# Reshaping a nanobody against ribonuclease P protein

The target was the protein component of ribonuclease P from Alteromonadales.

Target sequence: MGENSFSRELRLLTPTHFEFVFKNATPAVSPNLTLLARHNDSPNPRLGITVAKKRVKKAHDRNRIKRIVRESFRNHQQSLPNIDIVVVGKSGLDKLSNQELFLVLSKLWKKLAKRCEKSQ

Starting nanobody, numbered sequentially along the chain: QVQLQESGGGLVQAGGSLRLSCAASGRTDGFDIMGWYRQAPGKERELVATILQNGRAWYADSVRGRFTIARDNAKNTVYLQMNSLNPEDTAVYYCNALRIDFEGMQPLDYWGQGTQVTVSS

Structure prediction before any mutation:
């Protein structure tokens, strides 16, 4: 498996995965996105994404956002500690351009990594 | 059906303080994230402060050091203590609460109707 690839073992897919993170999360916050993270026992960081249909009603917007989040995660994977990360989409997220989303995410990954190093 | 009701807004002179409260009513098992947004006339809504169930908080740079967010999980209530208010803090303040529905893997968020804060010079 190549570096920066996004495979099934890097994904948080179940309610149990999400609950694990939420019970004791370290946050990184912006107006339209909140990242919540918790150290895992895996050799890799892992990613889950939740974007409410009620807040981002168009499916192509939800899919665009998810693709950008996954691509951004993949590109920053090597700089992240072994944390499980849930990305929570908030109101107004669909109004951000692709460039704005990549910029916001880049800042959030770095902030999260720094905070998780201090919490362990 | 969850309803959020803000209180504690009003008119205050610059340098003064206000404490906003937001109580949830209806059936709920609590919220994962609670927070405050504000919207001044002619401006877009902005995030002011947010707090997780475990008490970890975040603040916008414009309010850091002056505002304090707190929550009472037993009462499903979030508070915003606003000190050293200035006219730029004049806005409608909205309570927001978010619960992750893990069975559907969807965020469920709720908004209050807003409370006006007016800071006179």
């Amino acid at each position: 498996m190549g570096e920066n690839s996004f495979s099934r073992e890097l994904r948080l897919l179940t309610p149990t995965h999400f609950e694990f993170v939420f019970k004791n999360a370290t946050p990184a916050v912006s107006p339209n996105l909140t990242l919540l993270a918790r150290h895992n026992d895996s050799p890799n960081p892992r990613l889950g994404i939740t974007v409410a249909k009620k807040r981002v009603k168009k499916a192509h917007d939800r899919n665009r956002i998810k693709r950008i989040v996954r691509e951004s995660f993949r590109n920053h994977q090597q700089s992240l500690p072994n944390i499980d990360i849930v990305v929570v989409g908030k109101s107004g997220l669909d109004k951000l351009s692709n460039q704005e989303l990549f910029l916001v995410l880049s800042k959030l990954w770095k902030k999260l990594a720094k905070r998780c190093e201090k919490s362990q | 059906q969850v309803q959020l009701q803000e209180s504690g807004g009003g008119l205050v002179q610059a340098g003064g303080s206000l404490r906003l409260s937001c109580a949830a009513s209806g059936r709920t098992d609590g919220f994962d994230i609670m927070g405050w947004y504000r919207q001044a006339p002619g401006k877009e809504r902005e995030l002011v402060a947010t707090i997780l169930q475990n008490g970890r908080a975040w603040y916008a740079d414009s309010v850091r050091g002056r505002f304090t967010i707190a929550r009472d999980n037993a009462k499903n209530t979030v508070y915003l203590q606003m000190n050293s208010l200035n006219p730029e803090d004049t806005a409608v303040y909205y309570c927001n609460a978010l619960r992750i529905d893990f069975e559907g893997m969807q965020p469920l968020d709720y908004w209050g109707q807003g409370t006006q804060v007016t800071v006179s010079s």

All structures and binding effects here were computed, not measured, and may be mistaken.

## 1. p.Leu108Val

Once p.Leu108Val was introduced, the predicted interaction with the target persisted essentially unaltered. Neither leucine nor valine at this CDR3 position made a steady contact, so the shorter side chain apparently had little to lose. The starting sequence remained the working design.

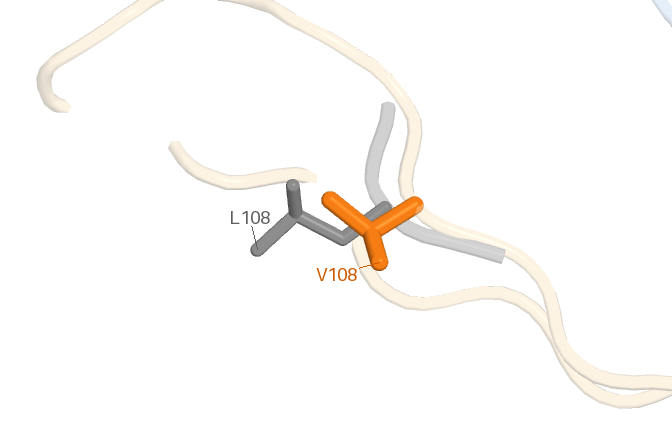
Close-up of p.Leu108Val, with the old side chain in gray and the new in orange; target residues, blue in other close-ups, are too distant to appear. In every panel, a dashed line is a polar contact in that particular model; only those that persist from model to model count as bonds in the text.

## 2. p.Arg56Ile

Applied to the working design, p.Arg56Ile disfavored predicted binding. In CDR2, Arg56 had hydrogen-bonded to the target's Ala25 backbone and to Thr26 while resting against Pro27. The mutant could not be placed reliably, perhaps because isoleucine lacks arginine's reach and hydrogen-bond donors. Arg56 stayed.

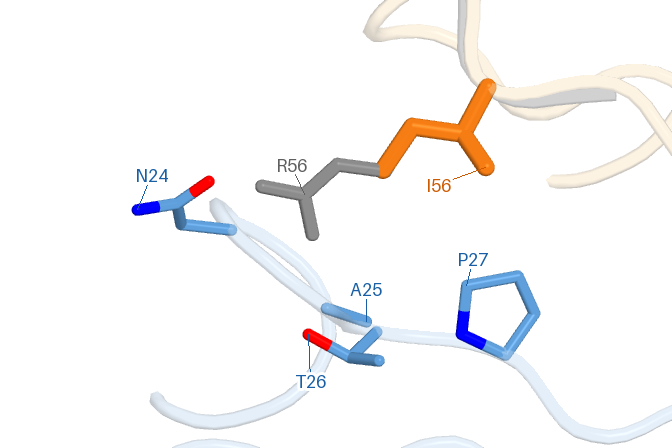
The p.Arg56Ile substitution, overlaid on the earlier pose, beside target residues Asn24 to Pro27.

## 3. p.Phe102Leu

With p.Phe102Leu, predicted binding came out stronger than for the working design. The CDR3 phenylalanine had covered the target's helical residues Pro15, Phe18, Glu19 and Phe22, whereas leucine reached only Pro15. Elsewhere, the binder's Leu98 met target Val88, and its Asp32 drew away from target Phe22. The smaller local footprint did not explain the gain, though the loop may have settled differently. This mutant became the working design.

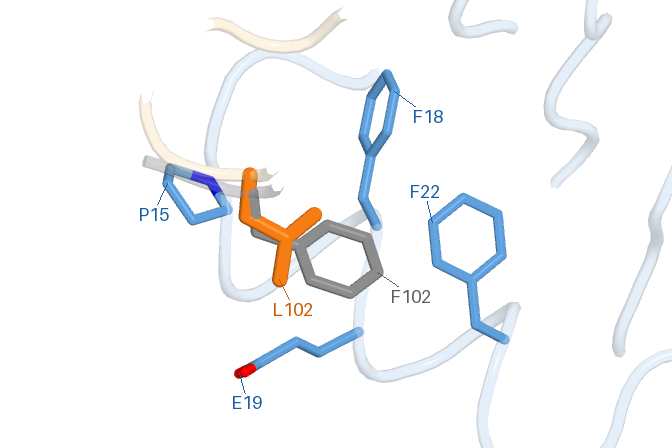
The p.Phe102Leu substitution beside target Pro15, Phe18, Glu19 and Phe22.

## 4. p.Asp32Ser

The p.Asp32Ser mutant's predicted affinity increased. Asp32, in CDR1, had only grazed target Phe22, and serine made no steady contact. Removing a charge beside a hydrophobic ring may have helped, but the interface also rearranged.

The binder's Tyr37 gained a hydrogen bond to the target's Ser30 backbone and contact with Pro31, which binder Leu47 released. Binder Ile33 replaced Leu52 against target Leu36, and binder Asn54 lost its hydrogen bond to target Ala25. Ser32 was carried forward.

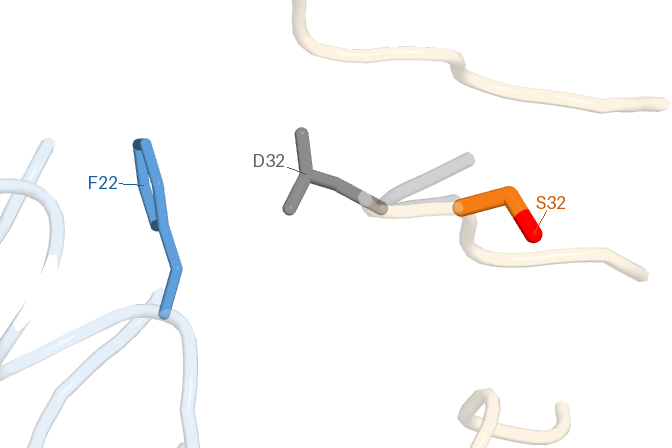
The p.Asp32Ser substitution near target Phe22.

## 5. p.Leu52Tyr

Once p.Leu52Tyr was introduced, the modelled interaction weakened sharply. Leu52, in CDR2, had leaned on Pro27 in a target strand. No dependable arrangement emerged for the mutant, suggesting that a large, rigid ring fitted this spot poorly. Leucine was retained.

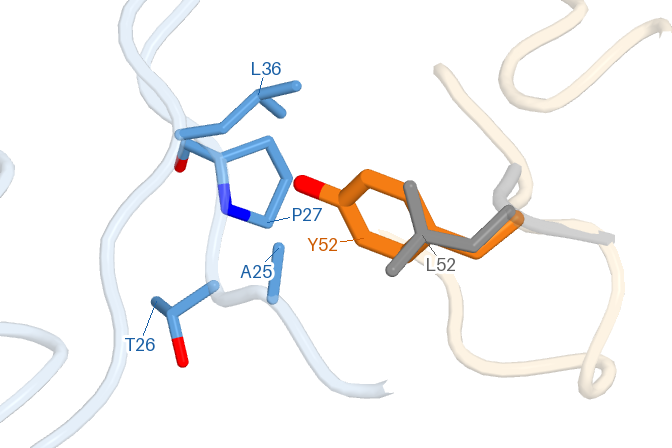
The p.Leu52Tyr substitution, overlaid on the earlier pose, with target Ala25, Thr26, Pro27 and Leu36.

## 6. p.Ile100Trp/p.Pro107Ser/p.Asp109Gln

Applied together, p.Ile100Trp/p.Pro107Ser/p.Asp109Gln strongly disfavored predicted binding, and the mutant's placement was uncertain. In the working design's CDR3, Ile100 touched target Phe22, and Pro107 sat against target Thr50 and Val88. Asp109 formed a salt bridge and a backbone hydrogen bond with target Arg55, touched Lys90 and hydrogen-bonded to Ser91.

Neutral glutamine cannot form that salt bridge, but tryptophan's bulk or the loss of proline's rigidity could also have been responsible. None of the substitutions was kept.

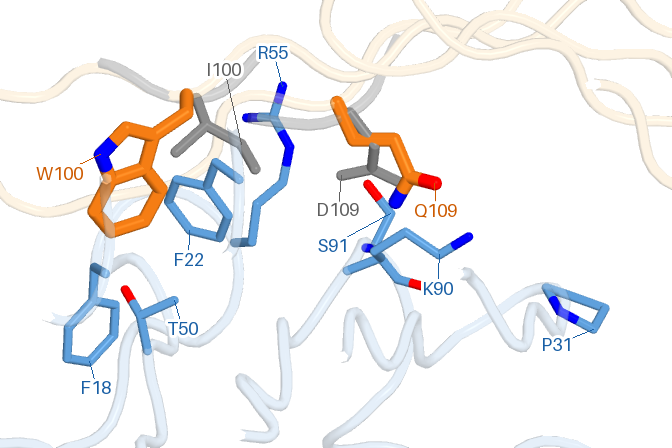
The p.Asp109Gln and p.Ile100Trp substitutions, overlaid on the earlier pose, with target residues including Phe18, Phe22, Arg55, Lys90 and Ser91.

## 7. p.Leu108Val

With p.Leu108Val, predicted binding this time came out far weaker than for the working design. Leu108 had by now come to lie along the target's Lys54 and Arg55, whose long side chains offer nonpolar surface beneath their charges. Valine may have been too short for that role, and the mutant had no trustworthy pose. A substitution that was harmless earlier had become costly, so Leu108 stayed.

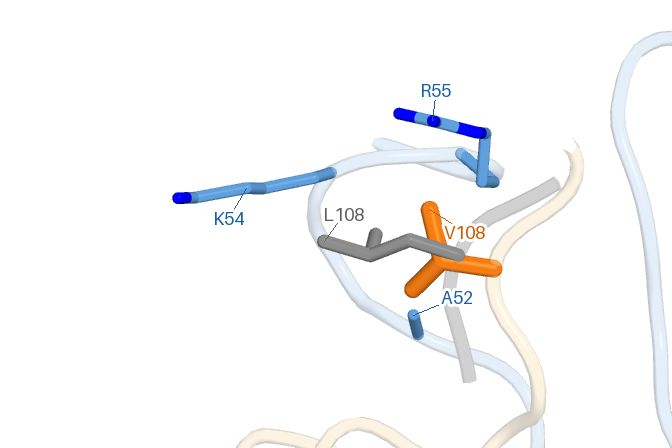
The p.Leu108Val substitution, overlaid on the earlier pose, beside target Ala52, Lys54 and Arg55.

## 8. p.Ile100Leu/p.Glu103Ala

The p.Ile100Leu/p.Glu103Ala mutant's predicted affinity decreased steeply, and its position on the target was unclear. Within CDR3, Ile100 had touched target Phe22, while Glu103 had no steady partner. These contacts did not account for so large a loss, although a change in loop shape was possible. Both substitutions were dropped.

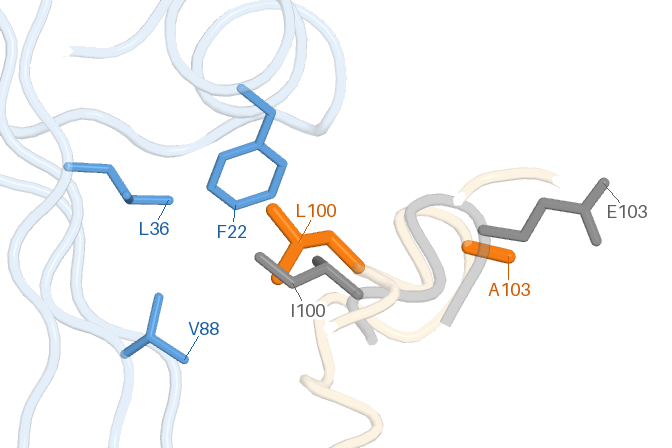
The p.Ile100Leu/p.Glu103Ala substitutions with target Phe22, Leu36 and Val88.

## 9. p.Leu52Phe

Once p.Leu52Phe was introduced, the predicted interaction weakened greatly. The ring kept leucine's contact with target Pro27 and added Val29, Thr34 and Leu36, but the whole binder shifted. Its Ser32 reached target Phe22 and its Asn54 reached target Asn24 and Ala25, while its Tyr37 lost hold of target Ser30, Pro31 and Lys90.

Together with the tyrosine result, this suggested that an aromatic ring here disturbed the wider fit, whatever it gained locally. Leu52 stayed.

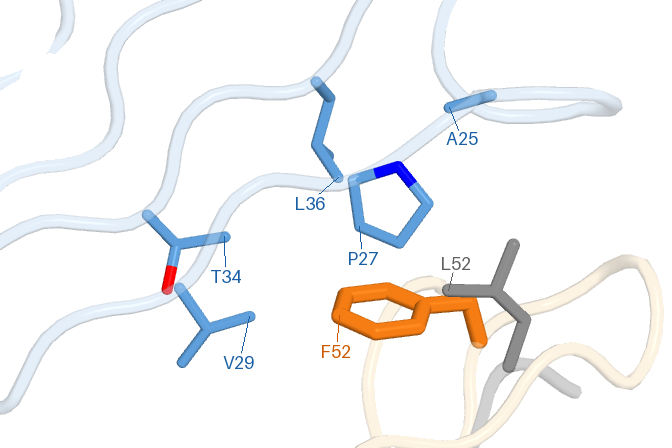
The p.Leu52Phe substitution among target Ala25, Pro27, Val29, Thr34 and Leu36.

## 10. p.Leu102Pro

Applied to the working design, p.Leu102Pro was about neutral for predicted binding. Leu102 had been touching target Glu19 and Phe22, whereas proline had no steady partner, and binder Arg56 also lost its hydrogen bond to target Thr26. Those contacts were apparently dispensable, or proline's stiffening of the loop compensated. The working design kept leucine.

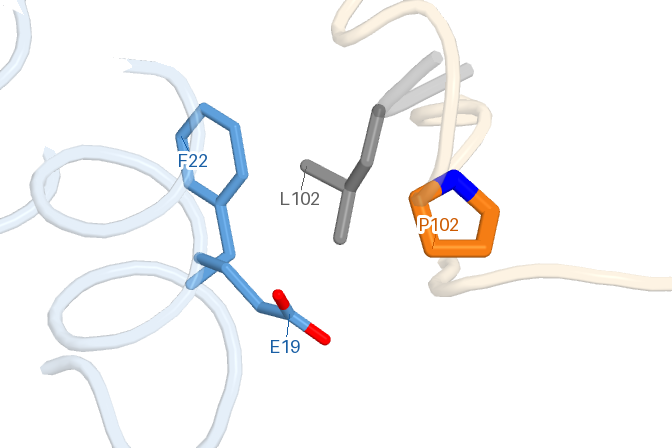
The p.Leu102Pro substitution beside target Glu19 and Phe22.

## 11. p.Trp58Phe/p.Pro107Gly

With p.Trp58Phe/p.Pro107Gly, predicted binding came out stronger than for the working design. In CDR2, Phe58 kept tryptophan's contact with target Arg115 and added Pro27. In CDR3, Pro107 had pressed against target Thr50 and Val88, while glycine only brushed these and nearby Ala52 and Gly89.

The binder's Leu102, Met105 and Trp111 gained contacts with target Phe18, Thr14 and Pro31, respectively, though Arg56 lost its bond to target Thr26. Smaller residues may have let the binder settle more snugly, but neither substitution could be credited alone. Both were carried forward.

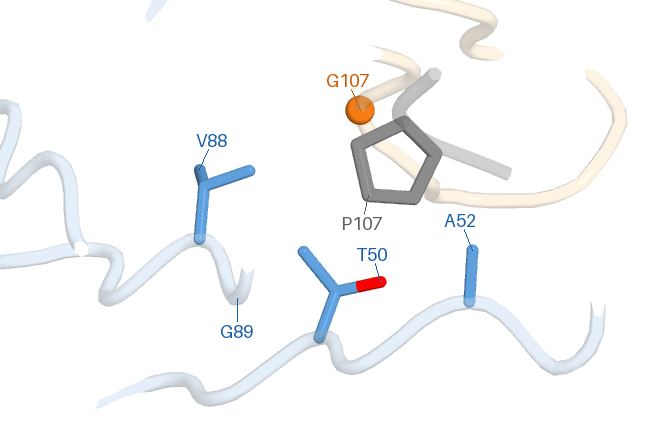
The p.Pro107Gly substitution beside target Thr50, Ala52, Val88 and Gly89.

## 12. p.Leu102Phe

The p.Leu102Phe mutant's predicted affinity was roughly maintained. The restored ring touched target Glu19 and Phe22 but missed leucine's contact with Phe18. Binder Arg56 regained its bond to target Thr26, and binder Met105 reached target Leu13. Leucine's earlier advantage thus seemed to depend on the surrounding design. Leu102 remained in place.

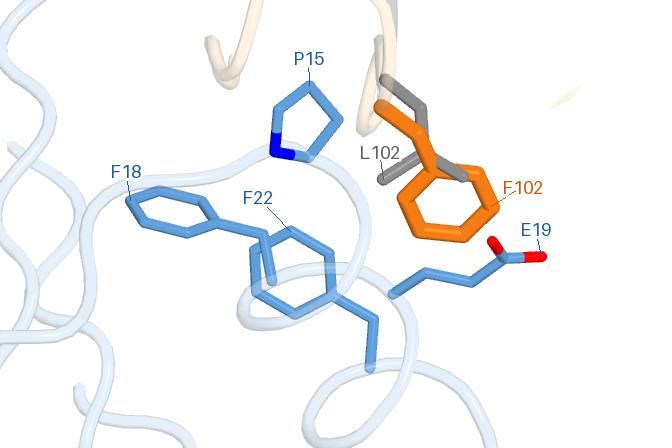
The p.Leu102Phe substitution beside target Pro15, Phe18, Glu19 and Phe22.

## 13. p.Gly107Thr

Once p.Gly107Thr was introduced, the computed interaction weakened substantially. Where glycine had barely met the surface, threonine hydrogen-bonded to target Thr50 and pressed against it and Val88. However, binder Leu52 lost target Pro27, and binder Gln106 lost target Ala52. Proline had been workable here, so the trouble may have been threonine's branched shape or its backbone preferences. Gly107 stayed.

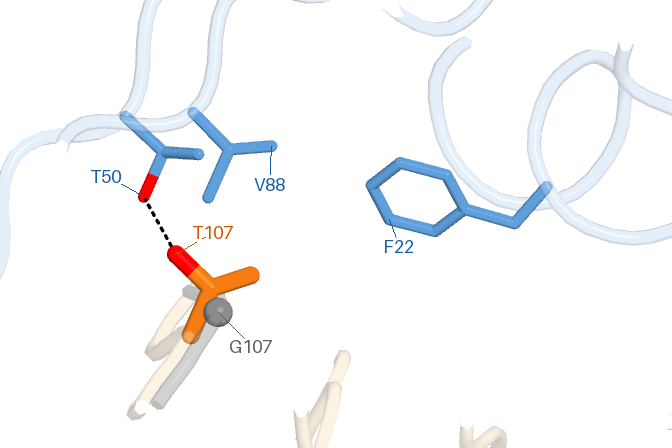
The p.Gly107Thr substitution with target Phe22, Thr50 and Val88.

## 14. p.Ile100Leu/p.Leu102Phe/p.Met105Val

Applied to the working design, p.Ile100Leu/p.Leu102Phe/p.Met105Val favored predicted binding. Leu100 added target Phe18 to the existing Phe22 contact, and Phe102 covered the same target residues as leucine had. Val105 exchanged methionine's contacts with target Thr14 and Phe18 for Leu13, keeping Pro15 and the backbone hydrogen bond to Thr50. Binder Ser32 also reached target Phe22, while binder Gln106 left target Ala52.

These CDR3 side chains may have shared the hydrophobic helix face more comfortably, though none could be singled out. Leu100 was evidently acceptable in this setting, despite its part in mutant 8. All three substitutions were kept.

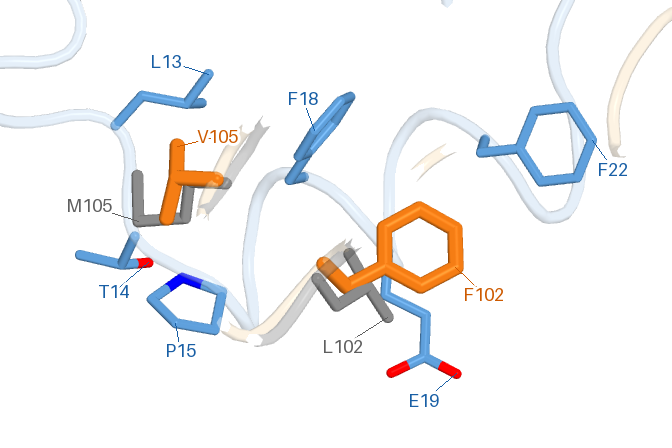
The p.Met105Val and p.Leu102Phe substitutions with target Leu13, Thr14, Pro15, Phe18, Glu19 and Phe22.

## 15. p.Asp101Thr

With p.Asp101Thr, predicted binding came out weaker than for the working design. This CDR3 aspartate had only skimmed target Phe18, and threonine skimmed Phe22. Its binder neighbors Leu100 and Phe102 both lost Phe18, and binder Ser32 lost Phe22, although Val105 gained both rings. Asp101 may therefore have helped shape the loop, and it was retained.

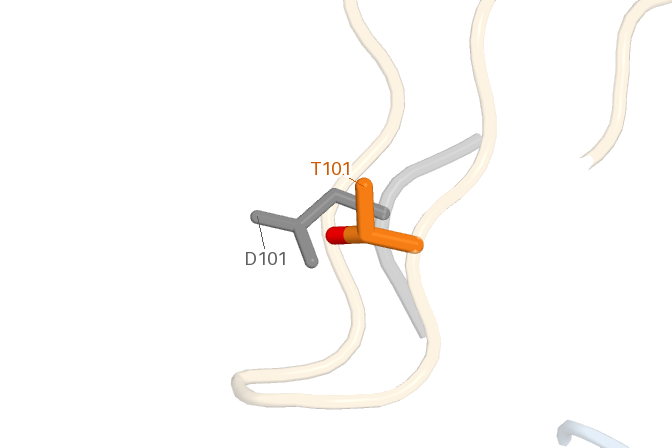
Close-up of p.Asp101Thr, with no target residue near enough to be drawn.

## What the predictions favored

The best design was mutant 14, carrying p.Asp32Ser/p.Trp58Phe/p.Ile100Leu/p.Met105Val/p.Pro107Gly, with position 102 back at phenylalanine. It was predicted to bind far better than the starting nanobody, through a confidently modelled interface.

Final sequence: QVQLQESGGGLVQAGGSLRLSCAASGRTDGFSIMGWYRQAPGKERELVATILQNGRAFYADSVRGRFTIARDNAKNTVYLQMNSLNPEDTAVYYCNALRLDFEGVQGLDYWGQGTQVTVSS

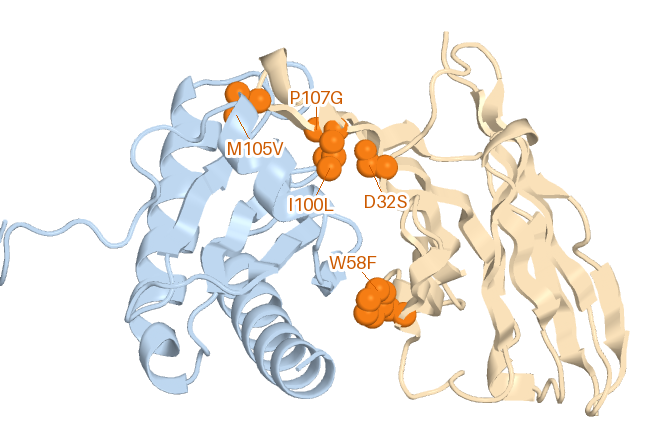
The final complex, with the target pale blue, the binder pale orange and side chains that differ from the start as orange spheres.

The predictions favored hydrophobic CDR3 side chains over the target's Leu13, Pro15, Phe18 and Phe22. Binder Leu100, Phe102 and Val105 served as a set, with position 102 fairly tolerant. Nearby, small, neutral Ser32 and a retained Asp101 were preferred. At the target's basic loop, the favored design kept Leu108 along Lys54 and Arg55, and acidic Asp109 paired with Arg55, though Asp109 was never changed alone.

Along the target's Ala25 to Pro31 stretch, the models favored aliphatic Leu52 and hydrogen-bonding Arg56, accompanied by Phe58 and framework Tyr37. They disfavored aromatic rings at binder position 52, isoleucine at 56, threonine at 101 or 107, and valine at 108 once that position was engaged. Extra local contacts were worth little when they came at the expense of the binder's wider fit.